# A helical minibinder against a DUF2691 family protein

The covered surface of this DUF2691 family protein from Ectobacillus antri has two characters. Its strands display tyrosines and other hydrophobic side chains, while neighbouring loops offer acidic groups and exposed backbone. A 69-residue minibinder lays two helices across both. All structures, and all verdicts on binding, come from computation rather than measurement.

Target sequence: MEHIGVRFRAPGDENTMVSILQLLEFVDIETYMWQVTNHEIYIIKDDGFVGTDGLFGDRSSVYSGKEIELELTGKKYYAISISLRGFPKHVDKNEIENFYLKDIFDFPQMSCELILNLVDNDYLFFLCKDETLLDVARNHFKNIGCYDITYITST

Starting binder: SKKERKKLIEAALEIFKKVSRKLLKYVAEEIEKADPGSEERKELFEIFLELLRFWRKNIKIFRKLLDED

Here is the predicted structure of the unmutated complex.
């Protein structure tokens, strides 16, 4: 299979808040170590508070799956942009911290196993090396209301 | 031409994103400065929510315009 991922649009309309945990619901996030980058996220609270700093700090870009879950569970947020990059736990932390993907077509040769990327609160791509997991992902995105789902093919 | 139309729409989209992101950040910072429970904070919060809706609505419109060509 030449497919390395899918491109798609976020579910709902202008009133829908996109849930990162819902998008990743089919992934056992605790099996990976995560790099979180390019984040612009607003925390929204019922009492009218909005946080100007993103959920994820600048001190470290590397998080466990448990840390990702703790950051996002039970919170309302509006994500303009975020990139989550999952690595096998045995990958060196320095390699994860220094990970950089200039061109998505280089993804198959990199140590990263999966990437979820959100841009403009609407456009997404999901890259995945595991062919079975990619099929599960595509069906999951359809089921939660994502649309314009197209494969990304390797060159 | 189609090529010139697409280029104009792409430029407009980039300007919209740049301005809108700065405005969202500005309003969020003003909310943080405002007294908790104040009428000012309530008004700023409603503006922030309207800006979020405005952002997503227009992103979808711009993307649709680009796809038509």
């Amino acid at each position: 299979m030449e497919h390395i991922g899918v491109r798609f649009r976020a579910p709902g309309d202008e009133n829908t808040m996109v849930s990162i945990l819902q998008l990743l619901e089919f992934v056992d996030i605790e099996t990976y170590m995560w790099q979180v980058t390019n984040h612009e996220i607003y925390i929204i609270k019922d009492d009218g508070f909005v946080g100007t700093d993103g959920l994820f700090g600048d001190r470290s870009s590397v998080y466990s799956g448990k840390e990702i879950e703790l950051e996002l569970t039970g919170k309302k947020y509006y994500a303009i942009s975020i990139s989550l990059r999952g690595f096998p736990k045995h990958v060196d932390k320095n390699e994860i911290e220094n990970f950089y993907l200039k061109d998505i077509f280089d993804f198959p040769q990199m140590s990263c196993e999966l990437i979820l990327n959100l841009v403009d609160n609407d456009y997404l791509f999901f890259l995945c090396k595991d062919e079975t997991l990619l099929d599960v992902a595509r069906n999951h995105f359809k089921n939660i209301g994502c649309y314009d789902i197209t494969y990304i093919t390797s060159t | 031409s189609k090529k010139e139309r697409k280029k104009l729409i792409e430029a407009a989209l980039e300007i919209f994103k740049k301005v809108s992101r700065k405005l969202l950040k500005y309003v969020a910072e003003e909310i943080e400065k405002a007294d908790p429970g104040s009428e000012e904070r309530k008004e700023l919060f409603e503006i922030f929510l309207e800006l979020l809706r405005f952002w997503r609505k227009n992103i979808k419109i711009f993307r649709k315009l680009l796809d038509e060509d």

Every mutation is in the binder, and each round is compared with the baseline, the best design up to that point.

## Round 1: lysine 7 to glutamate

This charge reversal in the first helix is predicted to be tolerated. Neither side chain makes steady contact with the target. Binder Glu32 loses a hydrogen bond to target Thr52, at no apparent cost. The baseline stays.

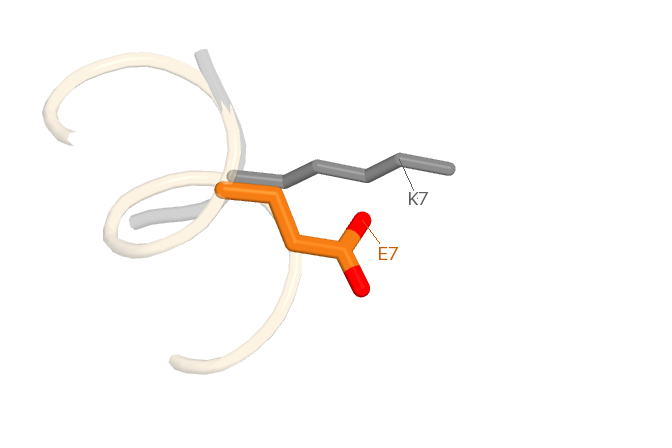
Lysine 7 to glutamate, with the old side chain gray and the new one orange; target residues, blue in these close-ups, are too distant to appear. Each close-up shows one of several predicted models, with close polar atoms joined by dashes; a bond that most other predictions lack is treated as absent in the text.

## Round 2: aspartate 35 to glutamate and arginine 53 to proline

Together, these mutations leave computed binding about level. Loop position 35 stays clear of the target. Proline often strains a helix, but at position 53 in the second helix it rests against target Glu14, as arginine does. Neither mutation is kept.

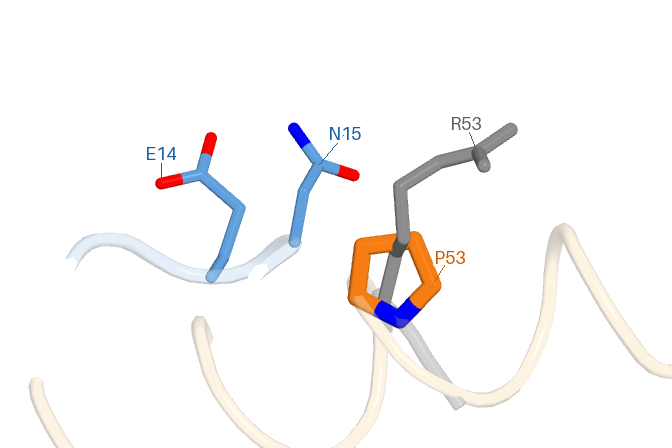
Arginine 53 to proline, with target Glu14 and Asn15.

## Round 3: arginine 53 to glutamine and arginine 56 to phenylalanine

With both arginines replaced, computed binding goes down. Gln53 still touches target Glu14. Arg56, however, hydrogen-bonds to the backbone of target Pro11, Asp13 and Thr16, whereas a phenyl ring can only lean on that loop and nearby Asn121. This is a plausible cause, although the round cannot separate the mutations. Both are dropped.

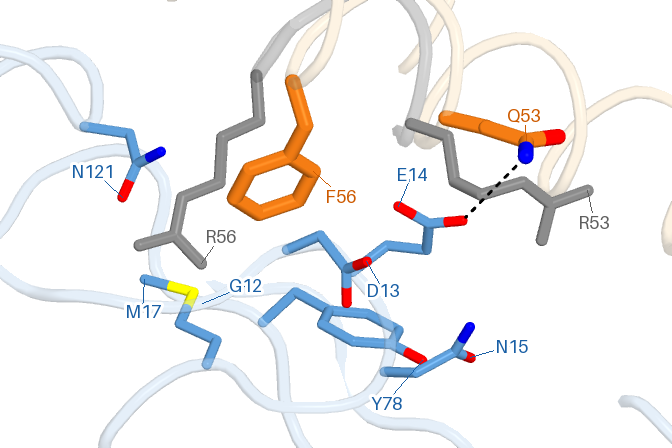
Arginine 53 to glutamine and arginine 56 to phenylalanine, with target Gly12 to Asn15, Met17, Tyr78 and Asn121.

## Round 4: arginine 21 to leucine

Leucine at this first-helix position is expected to hurt. It trades a salt bridge with target Glu40 for packing against target Ile80. Binder Lys25 takes over the bridge but loses its backbone hydrogen bond to target Tyr42, and binder Leu24 also leaves that tyrosine. Arginine stays.

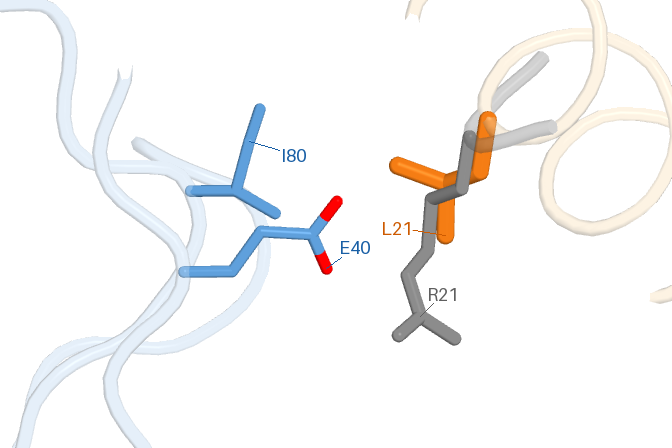
Arginine 21 to leucine, with target Glu40 and Ile80.

## Round 5: leucine 52 to valine

Computed binding goes down with valine. It still lies against target Tyr78, but the backbone hydrogen bond to that residue disappears, as does the one from binder Lys25 to target Tyr42. Valine branches right beside the backbone and may sit awkwardly in the second helix. It is not retained.

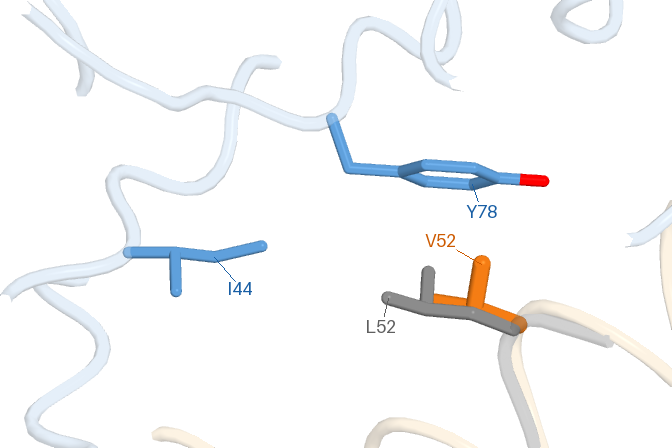
Leucine 52 to valine, with target Ile44 and Tyr78.

## Round 6: phenylalanine 48 to tyrosine

The tyrosine is predicted to be severely damaging. Phe48, in the second helix, nestles against target Tyr42 and Val50; with the added hydroxyl, the binder cannot be placed reliably. This greasy spot may lack room or a partner for a polar group. Phenylalanine stays.

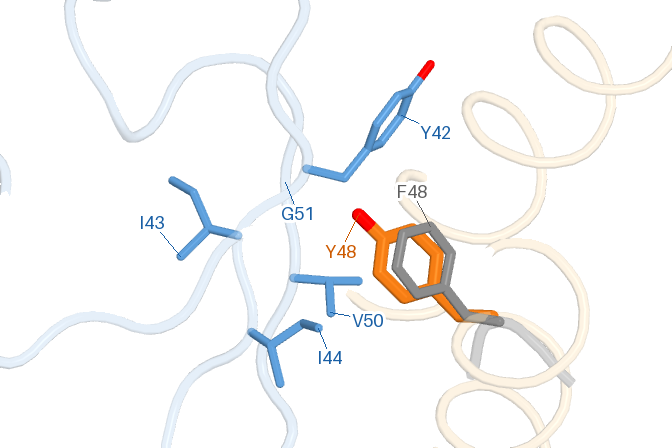
Phenylalanine 48 to tyrosine, with target Tyr42, Ile43, Ile44, Val50 and Gly51.

## Round 7: arginine 21 to methionine

Methionine is expected to hurt. It reaches target Glu40 and Ile80 but cannot form a salt bridge. As with leucine, binder Lys25 pairs with Glu40, and both it and Leu24 lose their hold on target Tyr42. That shared rearrangement may explain both setbacks. The baseline is unchanged.

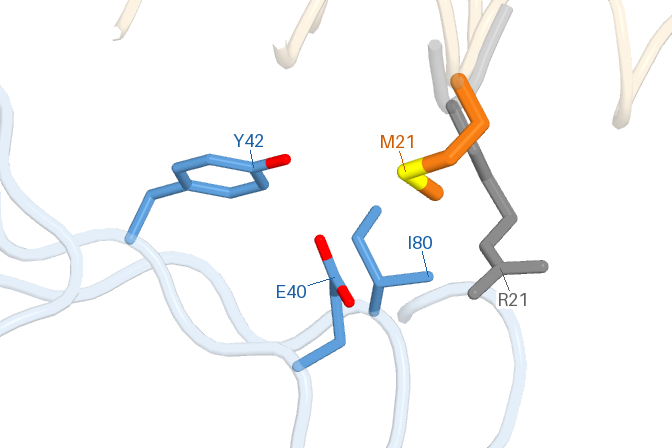
Arginine 21 to methionine, with target Glu40, Tyr42 and Ile80.

## Round 8: lysine 17 to asparagine and tryptophan 55 to histidine

With this pair, computed binding goes up sharply. In the first helix, Asn17 replaces a salt bridge to target Asp120 with a hydrogen bond. In the second, tryptophan covers target Tyr78, Ile80 and Asp120 and bonds to the aspartate's backbone. The smaller histidine gives up Ile80 but hydrogen-bonds to both Tyr78 and Asp120, suggesting that a compact polar ring fits better.

Binder Arg21 shifts from target Glu40 toward Ile80 and Asp120, and Leu52 loses its backbone bond to target Tyr78. Credit belongs to the pair, which enters the baseline.

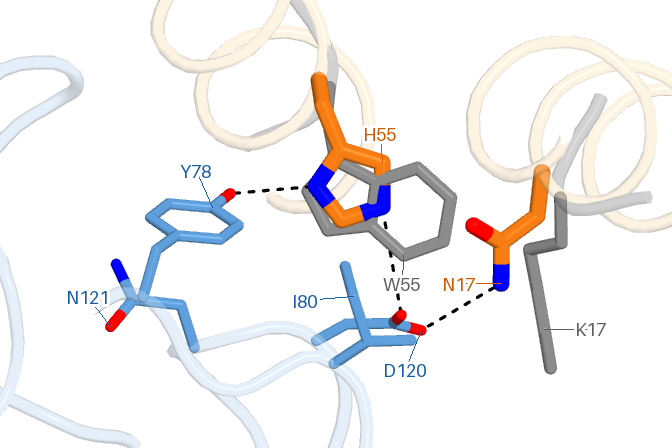
Lysine 17 to asparagine and tryptophan 55 to histidine, with target Tyr78, Ile80, Asp120 and Asn121.

## Round 9: asparagine 17 to tyrosine

Tyrosine here is predicted to be damaging. It still hydrogen-bonds to target Asp120, but binder Arg21 loses its salt bridge there, and His55 moves from target Tyr78 to Ile80. The bulky ring probably displaces its neighbours. Asparagine stays.

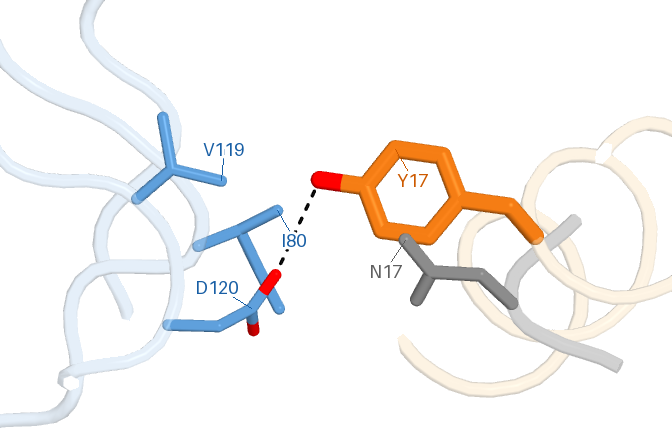
Asparagine 17 to tyrosine, with target Ile80, Val119 and Asp120.

## Round 10: arginine 56 to leucine

Computed binding goes down steeply with leucine. It touches target Asp13, Glu14, Tyr78 and Asp120 but cannot replace arginine's hydrogen bonds to the backbone of target Pro11, Asp13, Thr16 and Asn121. Binder Asn17 and Arg21 also lose their bonds to Asp120, and His55 its bond to Tyr78. Arginine appears to anchor this region, and it remains.

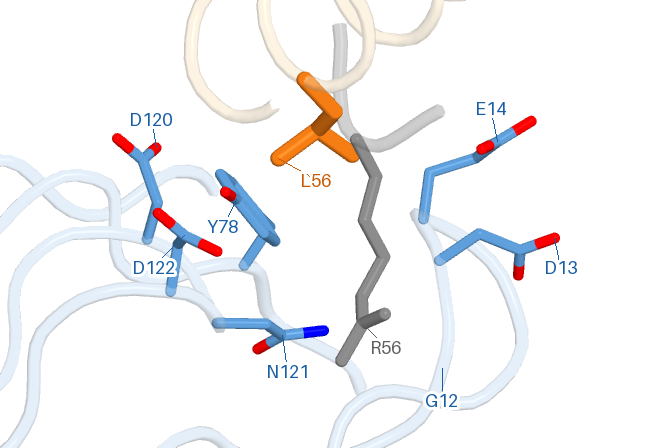
Arginine 56 to leucine, with target Gly12 to Glu14, Tyr78 and Asp120 to Asp122.

## Round 11: leucine 52 to alanine

Alanine is predicted to be advantageous. It keeps contact with target Tyr78 and restores the backbone hydrogen bond, while binder Arg53 gains a salt bridge to target Glu14. Unlike valine, tested on the earlier baseline, alanine is unbranched and favors helices, which may let the helix settle more closely. It joins the baseline.

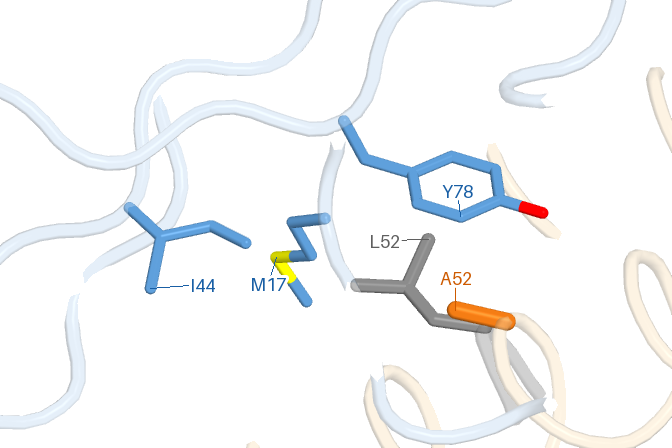
Leucine 52 to alanine, with target Met17, Ile44 and Tyr78.

## Round 12: aspartate 35 to glutamate and arginine 53 to proline

On the updated baseline, this pair is predicted to be neutral. Position 35 remains away from the target. Proline touches target Glu14 but forfeits arginine's salt bridge there and its hydrogen bond to target Asn15, so those bonds seem dispensable. Neither mutation is adopted.

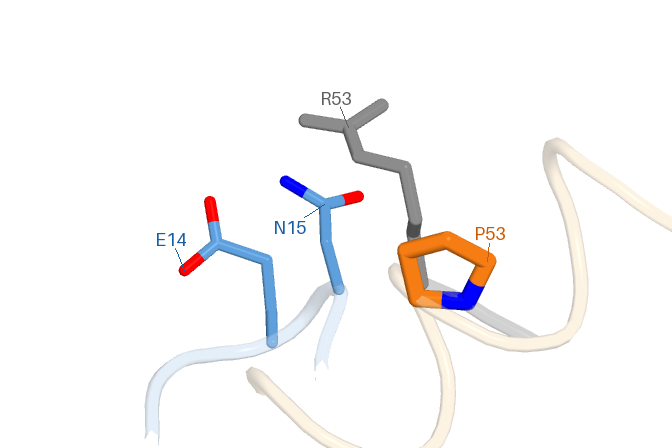
Arginine 53 to proline, with target Glu14 and Asn15.

## Round 13: asparagine 17 to lysine

Restoring lysine leaves computed binding essentially unchanged, although it only grazes target Asp120, where asparagine forms a hydrogen bond. This points to His55 as the main source of the gain in round 8, with the caveat that Ala52 is now present too. Asn17 stays.

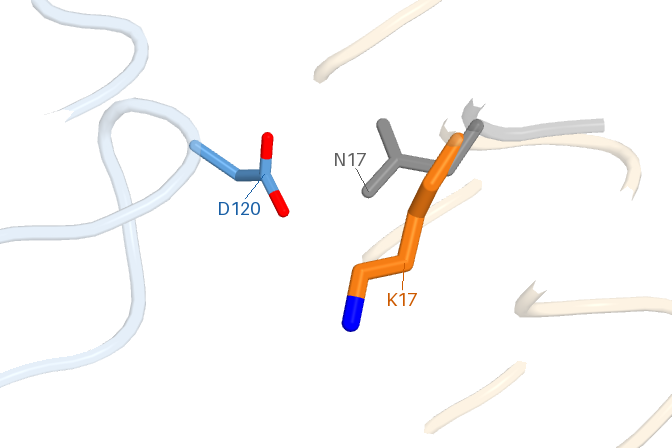
Asparagine 17 to lysine, with target Asp120.

## Round 14: glutamate 14 to glutamine

Neutralizing the binder's own Glu14, in the first helix, is predicted to be tolerated. Neither side chain engages the target steadily, and the other contacts hold. The baseline stands.

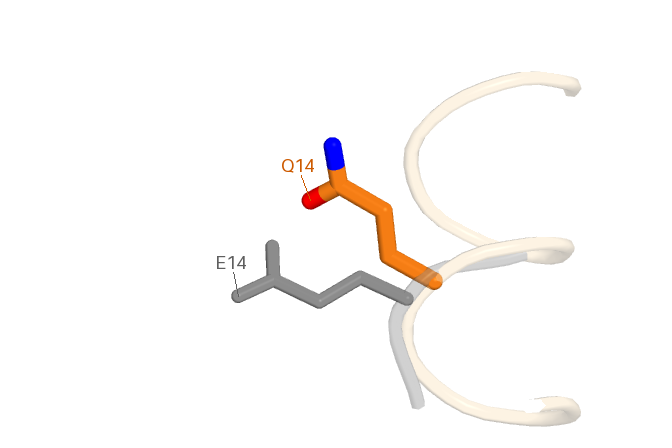
Glutamate 14 to glutamine, with no target residue near enough to show.

## Round 15: isoleucine 31 to glutamine

Computed binding holds roughly steady with glutamine. It keeps the first helix's contact with target Phe49 and Val50 and adds a hydrogen bond to the Val50 backbone. Bonds lost elsewhere, including that of binder His55 to target Asp120, may offset the addition. Isoleucine is retained.

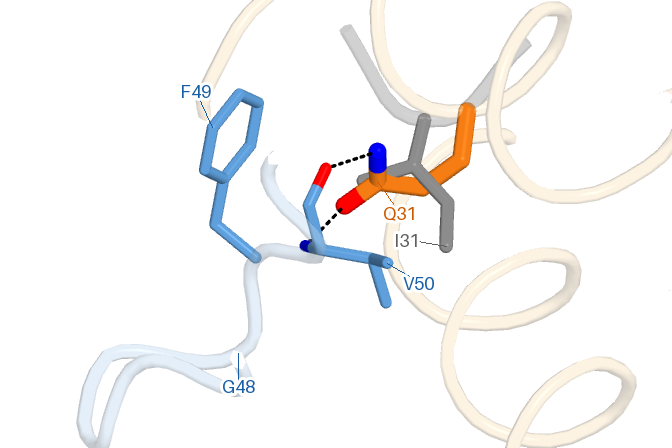
Isoleucine 31 to glutamine, with target Gly48, Phe49 and Val50.

## Round 16: alanine 28 to isoleucine

Isoleucine is expected to hurt badly. Like alanine, it meets target Tyr42 and Val50, but binder Glu32, one turn along the first helix, loses its packing and a hydrogen bond with target Thr52. The larger side chain may wedge the helix away. Alanine stays.

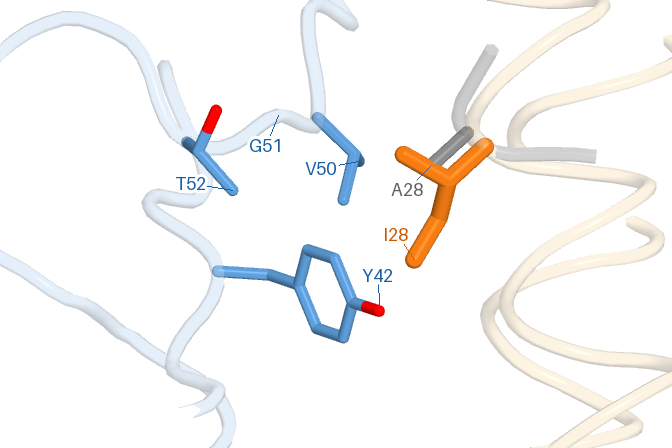
Alanine 28 to isoleucine, with target Tyr42, Val50, Gly51 and Thr52.

## The final design and the target's preferences

The best design comes from round 11 and carries lysine 17 to asparagine, leucine 52 to alanine and tryptophan 55 to histidine. Its interface is modelled with confidence, and its predicted binding is far better than at the start.

Final binder: SKKERKKLIEAALEIFNKVSRKLLKYVAEEIEKADPGSEERKELFEIFLELARFHRKNIKIFRKLLDED

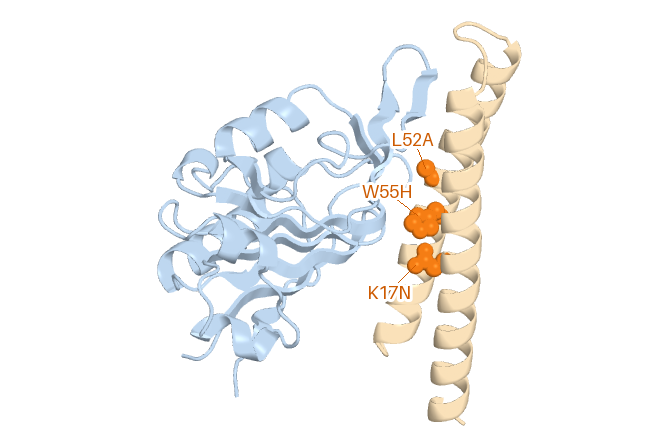
The final complex, with the target pale blue, the binder pale orange and the mutated side chains as orange spheres.

On the strands, the predictions favor a close hydrophobic fit: binder Phe48 and a small Ala28 against target Tyr42 and Val50, supported by binder Phe45, whose importance is untested. Near target Tyr78 and Asp120, they favor alanine at binder position 52 and a compact polar histidine at 55. Arginine is preferred at 56, where it bonds to the target's loop backbone, and at 21, where it pairs with an acidic side chain.

Binder positions 7, 14, 31, 35 and 53 tolerate the replacements tried, and 17 accepts asparagine or lysine. The predictions weigh against bulk at 28, tyrosine at 17 or 48, valine at 52, and hydrophobic substitutes for arginine at 21 or 56.